Interviewer: The target is a beta-glucosidase from Flavobacteriaceae, possibly just one domain of it: MSYTDYQYSNLKIKSKIDINDERFSVSLKVKNIGDMDGTEIVQLYMSPIDKASTQKPIQLKGFERVELKTGEEKILTFNVSPEQFVQYKNNKWIVESGKYQLKIGASSTDIRLEGVIELKGKDVILENGRDVFFTMNKTK

The starting binder is a nanobody, numbered sequentially along its chain: EVQLVESGGGLVQTGDSLRLSCAASGSTFGIVLAAWFRQAPGKQRELVARVWSSGSTDYADFAKVRFTISRDTAKQTVYLQMSSLRPEDTAVYYCAVIRRFKVYWGQGTQVTVSS

Predicted structure:
Amino acid sequence: MSYTDYQYSNLKIKSKIDINDERFSVSLKVKNIGDMDGTEIVQLYMSPIDKASTQKPIQLKGFERVELKTGEEKILTFNVSPEQFVQYKNNKWIVESGKYQLKIGASSTDIRLEGVIELKGKDVILENGRDVFFTMNKTK
Amino acid sequence: EVQLVESGGGLVQTGDSLRLSCAASGSTFGIVLAAWFRQAPGKQRELVARVWSSGSTDYADFAKVRFTISRDTAKQTVYLQMSSLRPEDTAVYYCAVIRRFKVYWGQGTQVTVSS
């Protein structure tokens, strides 16, 4: 819980990401616009846009702690992996191509910035390093 | 490569609690998700709970009230605390992790709940 106010601005993301990339960056500026020094926990949430469900749970995918003196601003960078978009469907772990909503805020109910990214490429079915359910997968 | 070892299973009675552990070793940097699954005899494997690298959790409906997933990043261990166990919870419980677009599975630990 902070005792001061923060302004979020200047969201920078690539609009299109190769689904096979190991990671990509999401950056923003955070400024302490209050009258006390403080610490803000900046949270990144993601959800799919173009997939079958009509409602997707907002889900925390990362957070960064930032200490800011009064009037101070800093650039924060989240390193995100397309793997974090993985879903379990039809007995497979899959990262689906398509559009995803990013939301950045102080909590799930206090969203300050929003953006959209697109994972480009073919859907990725994750490899099994050790497949204890191999027989079950074959029956489908 | 990641190796997973589950432990903490066993024979318990209806109403008991049990904590399962899943210790990860090997190349564990970059694990984005850890999960517990279970498989009862003659049934398909089902997701019980998962925890993301952010700490966010998801639960199957049957587990939402009675089970808690957590992780200890210093020990590279994922836990499943199970309470108010029922005979229907009898299954082999498996942990899984996702790293670099690959899923790694443990060998499983048996949980048997008697009436």

How does it sit?

Designer: Its CDR3 lies against target E83, V86, W93, V95 and L126, with backbone hydrogen bonds to E83, E127 and G129. CDR2 meets the target strand at Q59 to K61, while binder L33 and F37 rest on target W93. All structures and binding changes here are predictions, not measurements.

Interviewer: In CDR2, S53 grazes target Q84, while S54 hydrogen-bonds to the target's L60 backbone and touches K61. Should S53R+S54E go into affinity maturation?

Designer: No, it is predicted to undermine binding severely. No reliable bound arrangement emerges. Long, charged side chains may fit poorly beside that strand, but either replacement could be responsible.

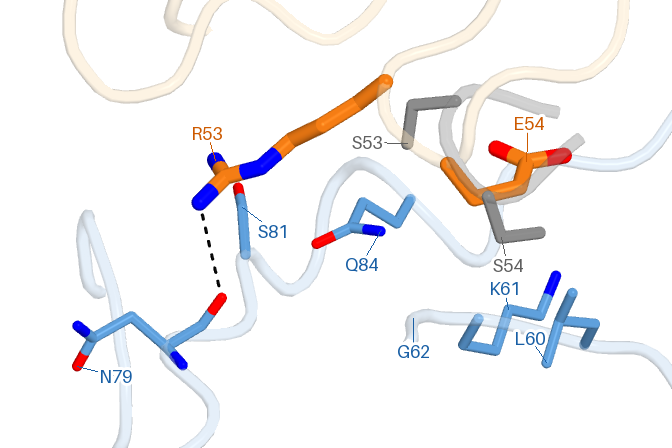
S53R+S54E near target L60, K61 and Q84, with old side chains gray, new ones orange and target residues blue. Only one of the repeated predictions is pictured each time, with dashes for its possible hydrogen bonds; the text goes by what most predictions agree on, which may be fewer bonds.

Interviewer: CDR3's F101 lies against target E83, V95, V124 and L126. How does S54G+F101D alter the interaction?

Designer: The predicted interaction is greatly diminished, with no dependable pose. Aspartate would put a negative charge beside hydrophobic residues and target E83, and glycine may loosen CDR2. Their effects can't be separated.

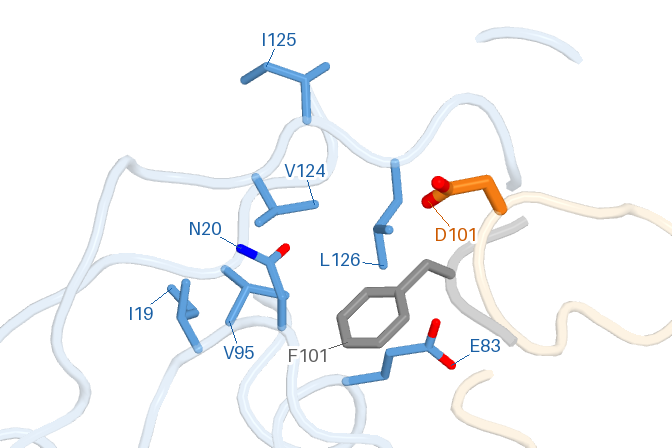
F101D with target E83, V95, V124 and L126.

Interviewer: CDR1's L33 rests on target W93. Say we engineer L33M+F101L: gain, loss or no real change?

Designer: A predicted loss. M33 still meets target W93, but L101 loses target V95 and the backbone bonds to E83 and E127. Binder W52 also loses its bond to target Q59. Leucine may be too small here, though it isn't tested alone.

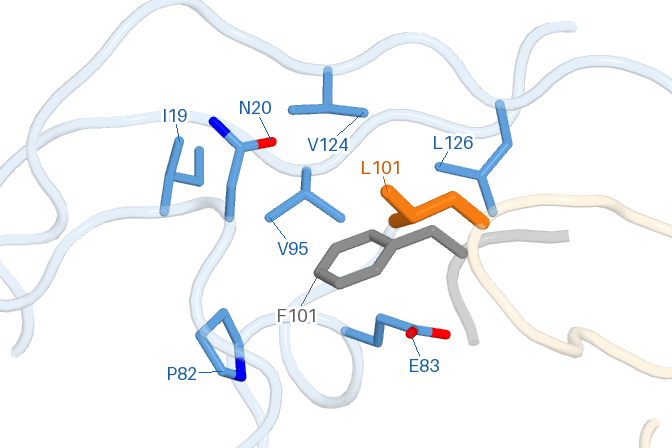
F101L with target E83, V95, V124 and L126.

Interviewer: CDR1's V32 touches target E83 and Q84. Is V32Y+F101R worth including?

Designer: No, it seems to weaken modelled binding. Y32 keeps only target E83. R101 hydrogen-bonds to the backbone of target I19 and D21 but leaves V95, V124 and L126. New polar bonds may not repay the lost hydrophobic contact, although V32Y could contribute.

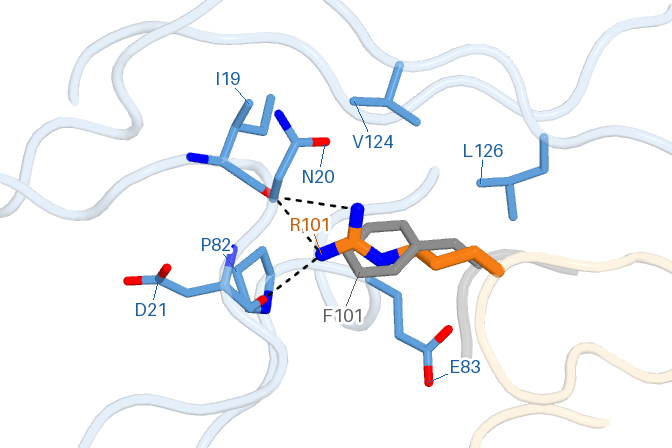
F101R with target I19, D21, E83 and V124.

Interviewer: CDR3's I98 nestles against target V86, W93 and L126, and S54 bonds to the target's L60 backbone. What does S54T+I98G do?

Designer: It sharply diminishes the predicted interaction, and the model finds no convincing placement. Threonine retains a hydroxyl, whereas glycine removes a whole hydrophobic side chain, so I suspect I98G.

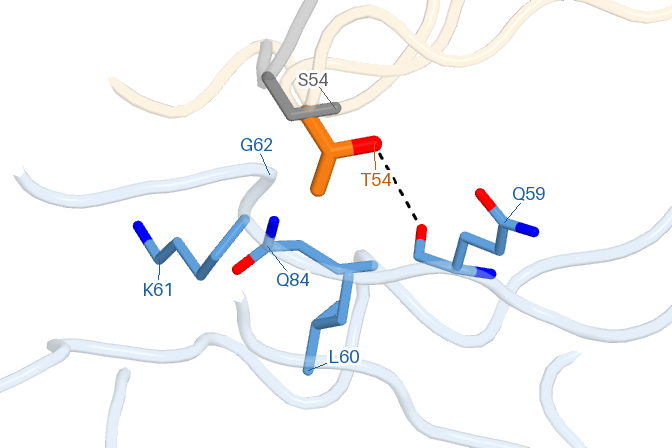
S54T with target Q59, L60 and K61.

Interviewer: CDR3's R100 forms a salt bridge with target E22 and a backbone bond to E83. With S54T+R100K, gain, loss or no change?

Designer: A predicted gain, so this becomes the parent sequence. T54 keeps serine's contacts, and K100 keeps the backbone bond but loses the salt bridge. Binder W52's bond to target Q59 also goes. The contacts don't explain the gain, but threonine's acceptability here points further to I98G in the previous design.

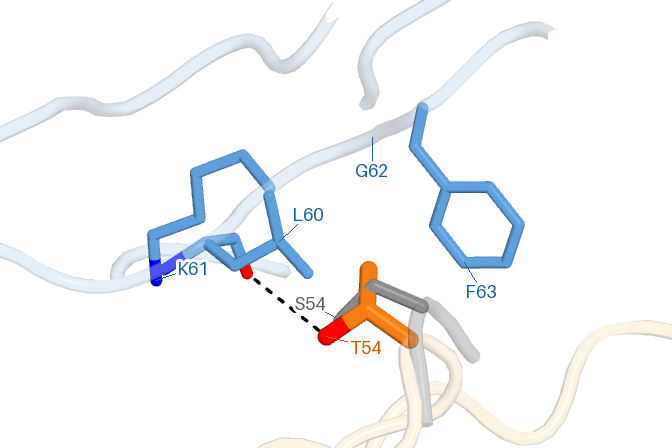
S54T with target L60, K61 and G62.

Interviewer: K100 has that bond to target E83, and CDR3's Y104 lies against target G129. Should K100I+Y104T go forward?

Designer: No, predicted binding falls steeply and the pose becomes uncertain. Isoleucine removes a positive charge near target E22 and E83, and threonine removes a broad ring. Either might matter.

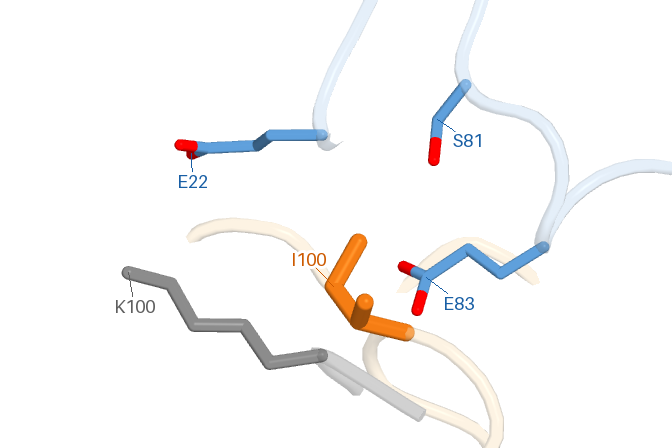
K100I laid onto the parent's pose, with target E22, S81 and E83.

Interviewer: In the current parent, F101 touches target P82 and E83, with a backbone bond to E83. How does F101W alter the interaction?

Designer: The predicted interaction is enhanced, and F101W joins the parent sequence. Tryptophan keeps those contacts and also reaches target V95 and V124, while binder I98 gains contact with target E83. The larger ring probably fills this hydrophobic patch better.

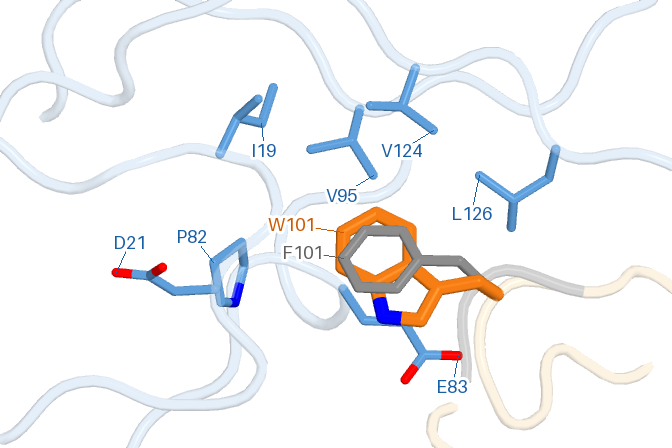
F101W with target P82, E83, V95 and V124.

Interviewer: T54 bonds to the target's L60 backbone, and Y104 touches target G129. Suppose we make T54Y+Y104I?

Designer: Expect a loss. Y54 spreads across target L60 to F63 but gives up the hydrogen bond. I104 makes no lasting contact, and binder K102 loses a salt bridge to target E127. The wider contact apparently doesn't make up for those losses.

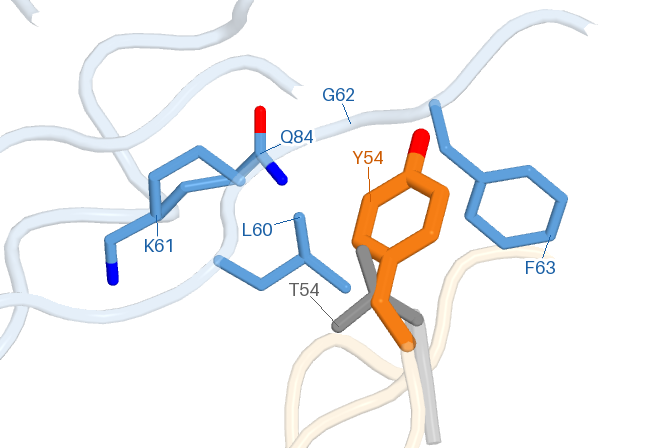
T54Y with target L60, K61, G62 and F63.

Interviewer: CDR3's R99 only brushes target E83. With Y104 still against target G129, does R99D+Y104T belong in the maturation round?

Designer: No, it is predicted to undermine binding badly. The pose shifts, D99 remains marginal and T104 has no stable contact. Binder K102 loses target E127 and G129, and binder V103 loses its backbone bond to G129. Repulsion from target E83 or removal of the ring could be unsettling the loop.

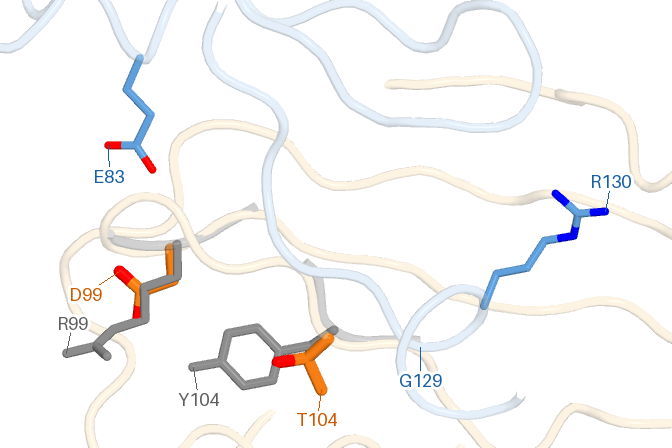
R99D+Y104T with target E83, G129 and R130.

Interviewer: In CDR2, R50 hydrogen-bonds to target Q87, and W52 lies against target Q59, Q84 and V86. What is the effect of R50Q+W52Q?

Designer: It enhances the modelled interaction, and both enter the parent sequence. Q50 just skims target W93, while Q52 hydrogen-bonds to target Q59 and K61. Binder W105 gains a bond to target N128, and binder D58 loses its bond to Q59. An amide may suit this polar strand better than a bulky ring, but the credit belongs to the pair.

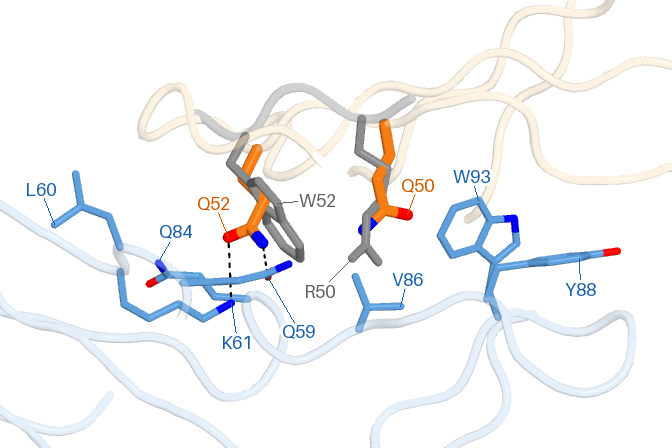
R50Q+W52Q with target Q59, K61, V86 and W93.

Interviewer: L33 touches target W93. CDR3's V103 touches target W93 and L126 and pairs with the backbone at E127 and G129. Gain, loss or neither for L33F+V103I?

Designer: A computed loss. F33 adds target V86 and I103 adds side-chain contact with target E127, while binder E1 loses target R130. The contacts offer no clear explanation, though crowding around target W93 is possible.

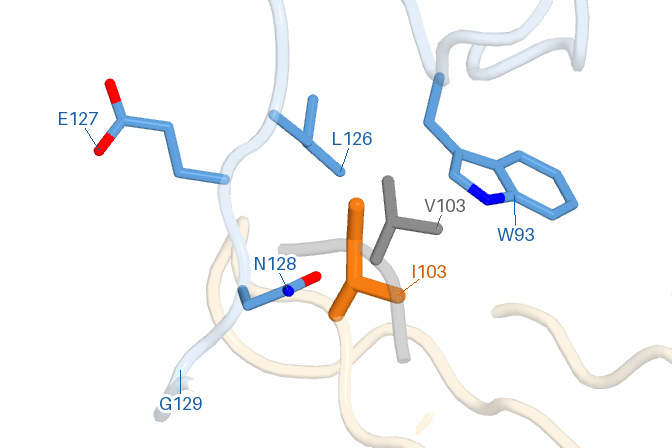
V103I with target W93, L126, E127 and G129.

Interviewer: Q52 bonds to target Q59 and K61, and CDR2's S56 lightly touches target Q59 and L60. Should we take up Q52F+S56H?

Designer: No, it seems to reduce predicted binding. H56 settles against target Q59, but F52 makes only glancing contacts, and binder T54 loses its packing against target L60. Phenylalanine cannot make glutamine's hydrogen bonds, which plausibly contributes.

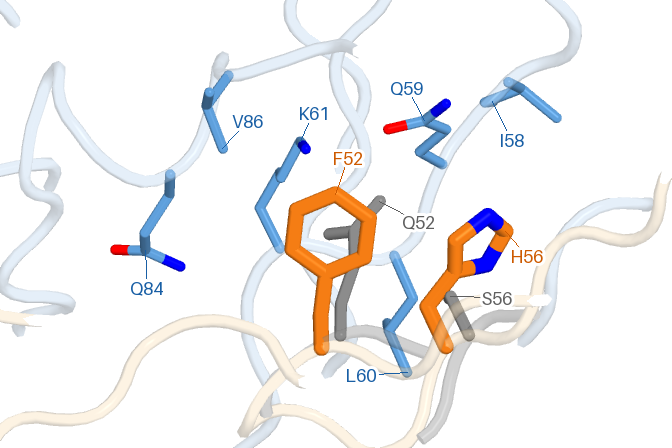
Q52F+S56H with target Q59, L60 and K61.

Interviewer: W101 covers target P82, E83, V95 and V124. How does W101Q change things?

Designer: The predicted interaction is greatly diminished. Q101 has backbone bonds to target E83 and E127, but the ring's packing is gone. Since this replacement comes alone, it is good evidence that the patch favors a large hydrophobic side chain.

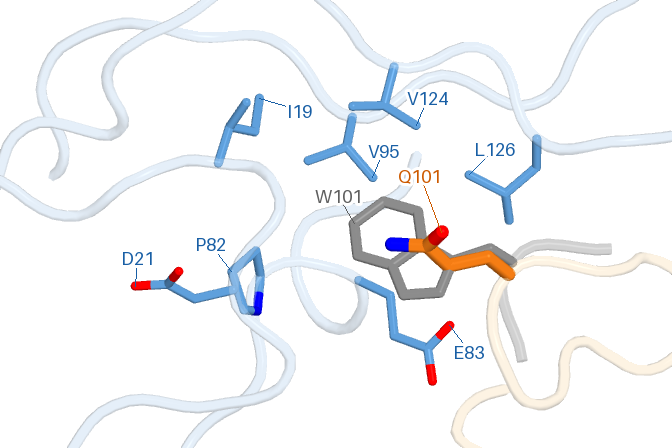
W101Q with target P82, E83, V95 and V124.

Interviewer: S56 sits loosely beside target Q59 and L60. Say we introduce S56A: gain, loss or no change?

Designer: No real change is predicted, and the parent keeps serine. Alanine just grazes target L60, so the hydroxyl probably contributes little.

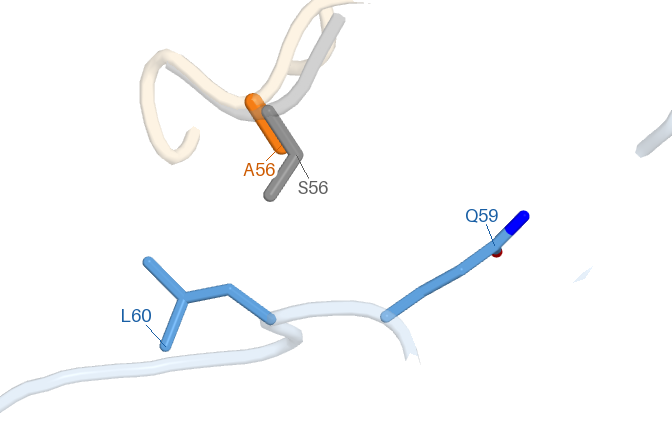
S56A with target Q59 and L60.

Interviewer: V103 has its contacts with target W93 and L126 and its backbone pairing. Should V103I alone go into maturation?

Designer: It's optional, as modelled binding seems unaffected, and the parent keeps valine. I103 preserves the pairing and adds contact with target E127, while binder I98 loses target V86. This suggests that L33F, alone or in combination, caused the earlier pair's loss.

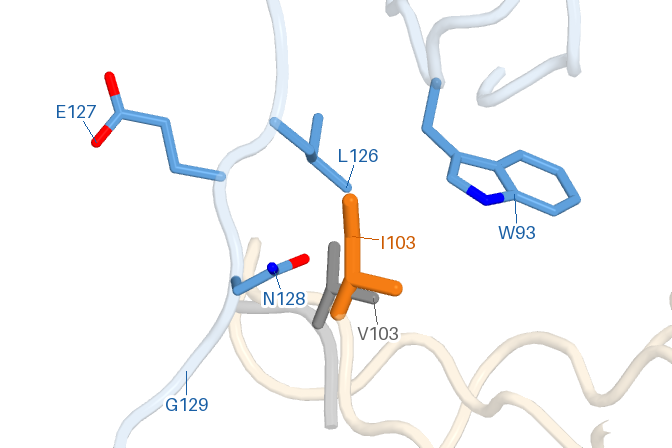
V103I with target W93, L126, E127 and G129.

Interviewer: I98 now touches target E83, V86, W93 and L126, and Y104 touches target G129 and R130. What does I98F+Y104F do?

Designer: It strongly diminishes the predicted interaction. The pose moves, F98 loses target E83, and F104 holds no consistent contact. Binder E1, A35 and K102 lose contacts too, although L33 and W105 gain some. A ring at 98 may wedge the loop out of place, or tyrosine's hydroxyl may matter.

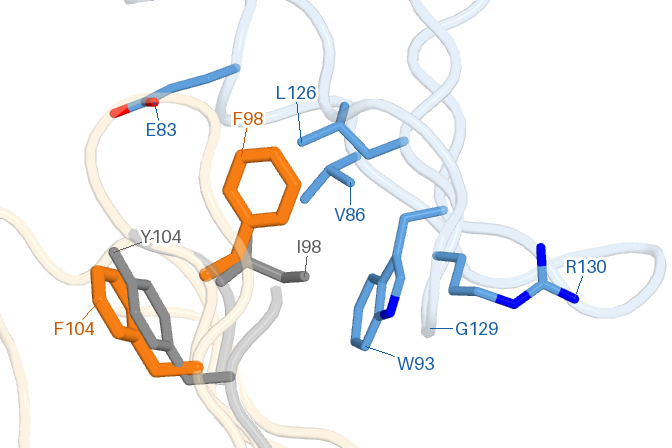
I98F+Y104F with target V86, W93, L126, G129 and R130.

Interviewer: Which design comes out best overall?

Designer: The one carrying R50Q+W52Q+S54T+R100K+F101W. It has a confidently modelled interface and is predicted to bind far better than the start: EVQLVESGGGLVQTGDSLRLSCAASGSTFGIVLAAWFRQAPGKQRELVAQVQSTGSTDYADFAKVRFTISRDTAKQTVYLQMSSLRPEDTAVYYCAVIRKWKVYWGQGTQVTVSS

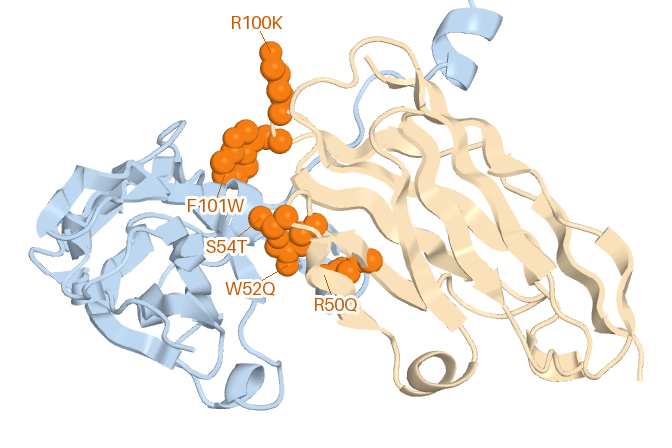
The final complex, with the target pale blue, the binder pale orange and the changed side chains as orange spheres.

Interviewer: What does this target want from a binder?

Designer: The predictions favor a hydrophobic CDR3 contact surface held by backbone bonds. The clearest preference is a large aromatic at binder 101, with tryptophan covering target P82, V95 and V124. Designs with smaller or charged residues there all fare worse. Aliphatic side chains suit the surface at target W93 and L126: isoleucine at binder 98, leucine at 33, and valine or isoleucine at 103, whose backbone pairs with target E127 and G129.

Along target Q59 to K61, the predictions favor modest hydrogen-bonding residues, glutamine at binder 52 and threonine at 54, while 56 accepts serine or alanine. These come with glutamine at 50 and lysine at 100, whose separate contributions are unknown.

They also argue against glycine or a ring at binder 98, extra bulk at 33, removing the positive charge at 99 or 100, and replacing Y104, though all of that evidence comes from paired replacements. Added contacts alone don't guarantee better predicted binding.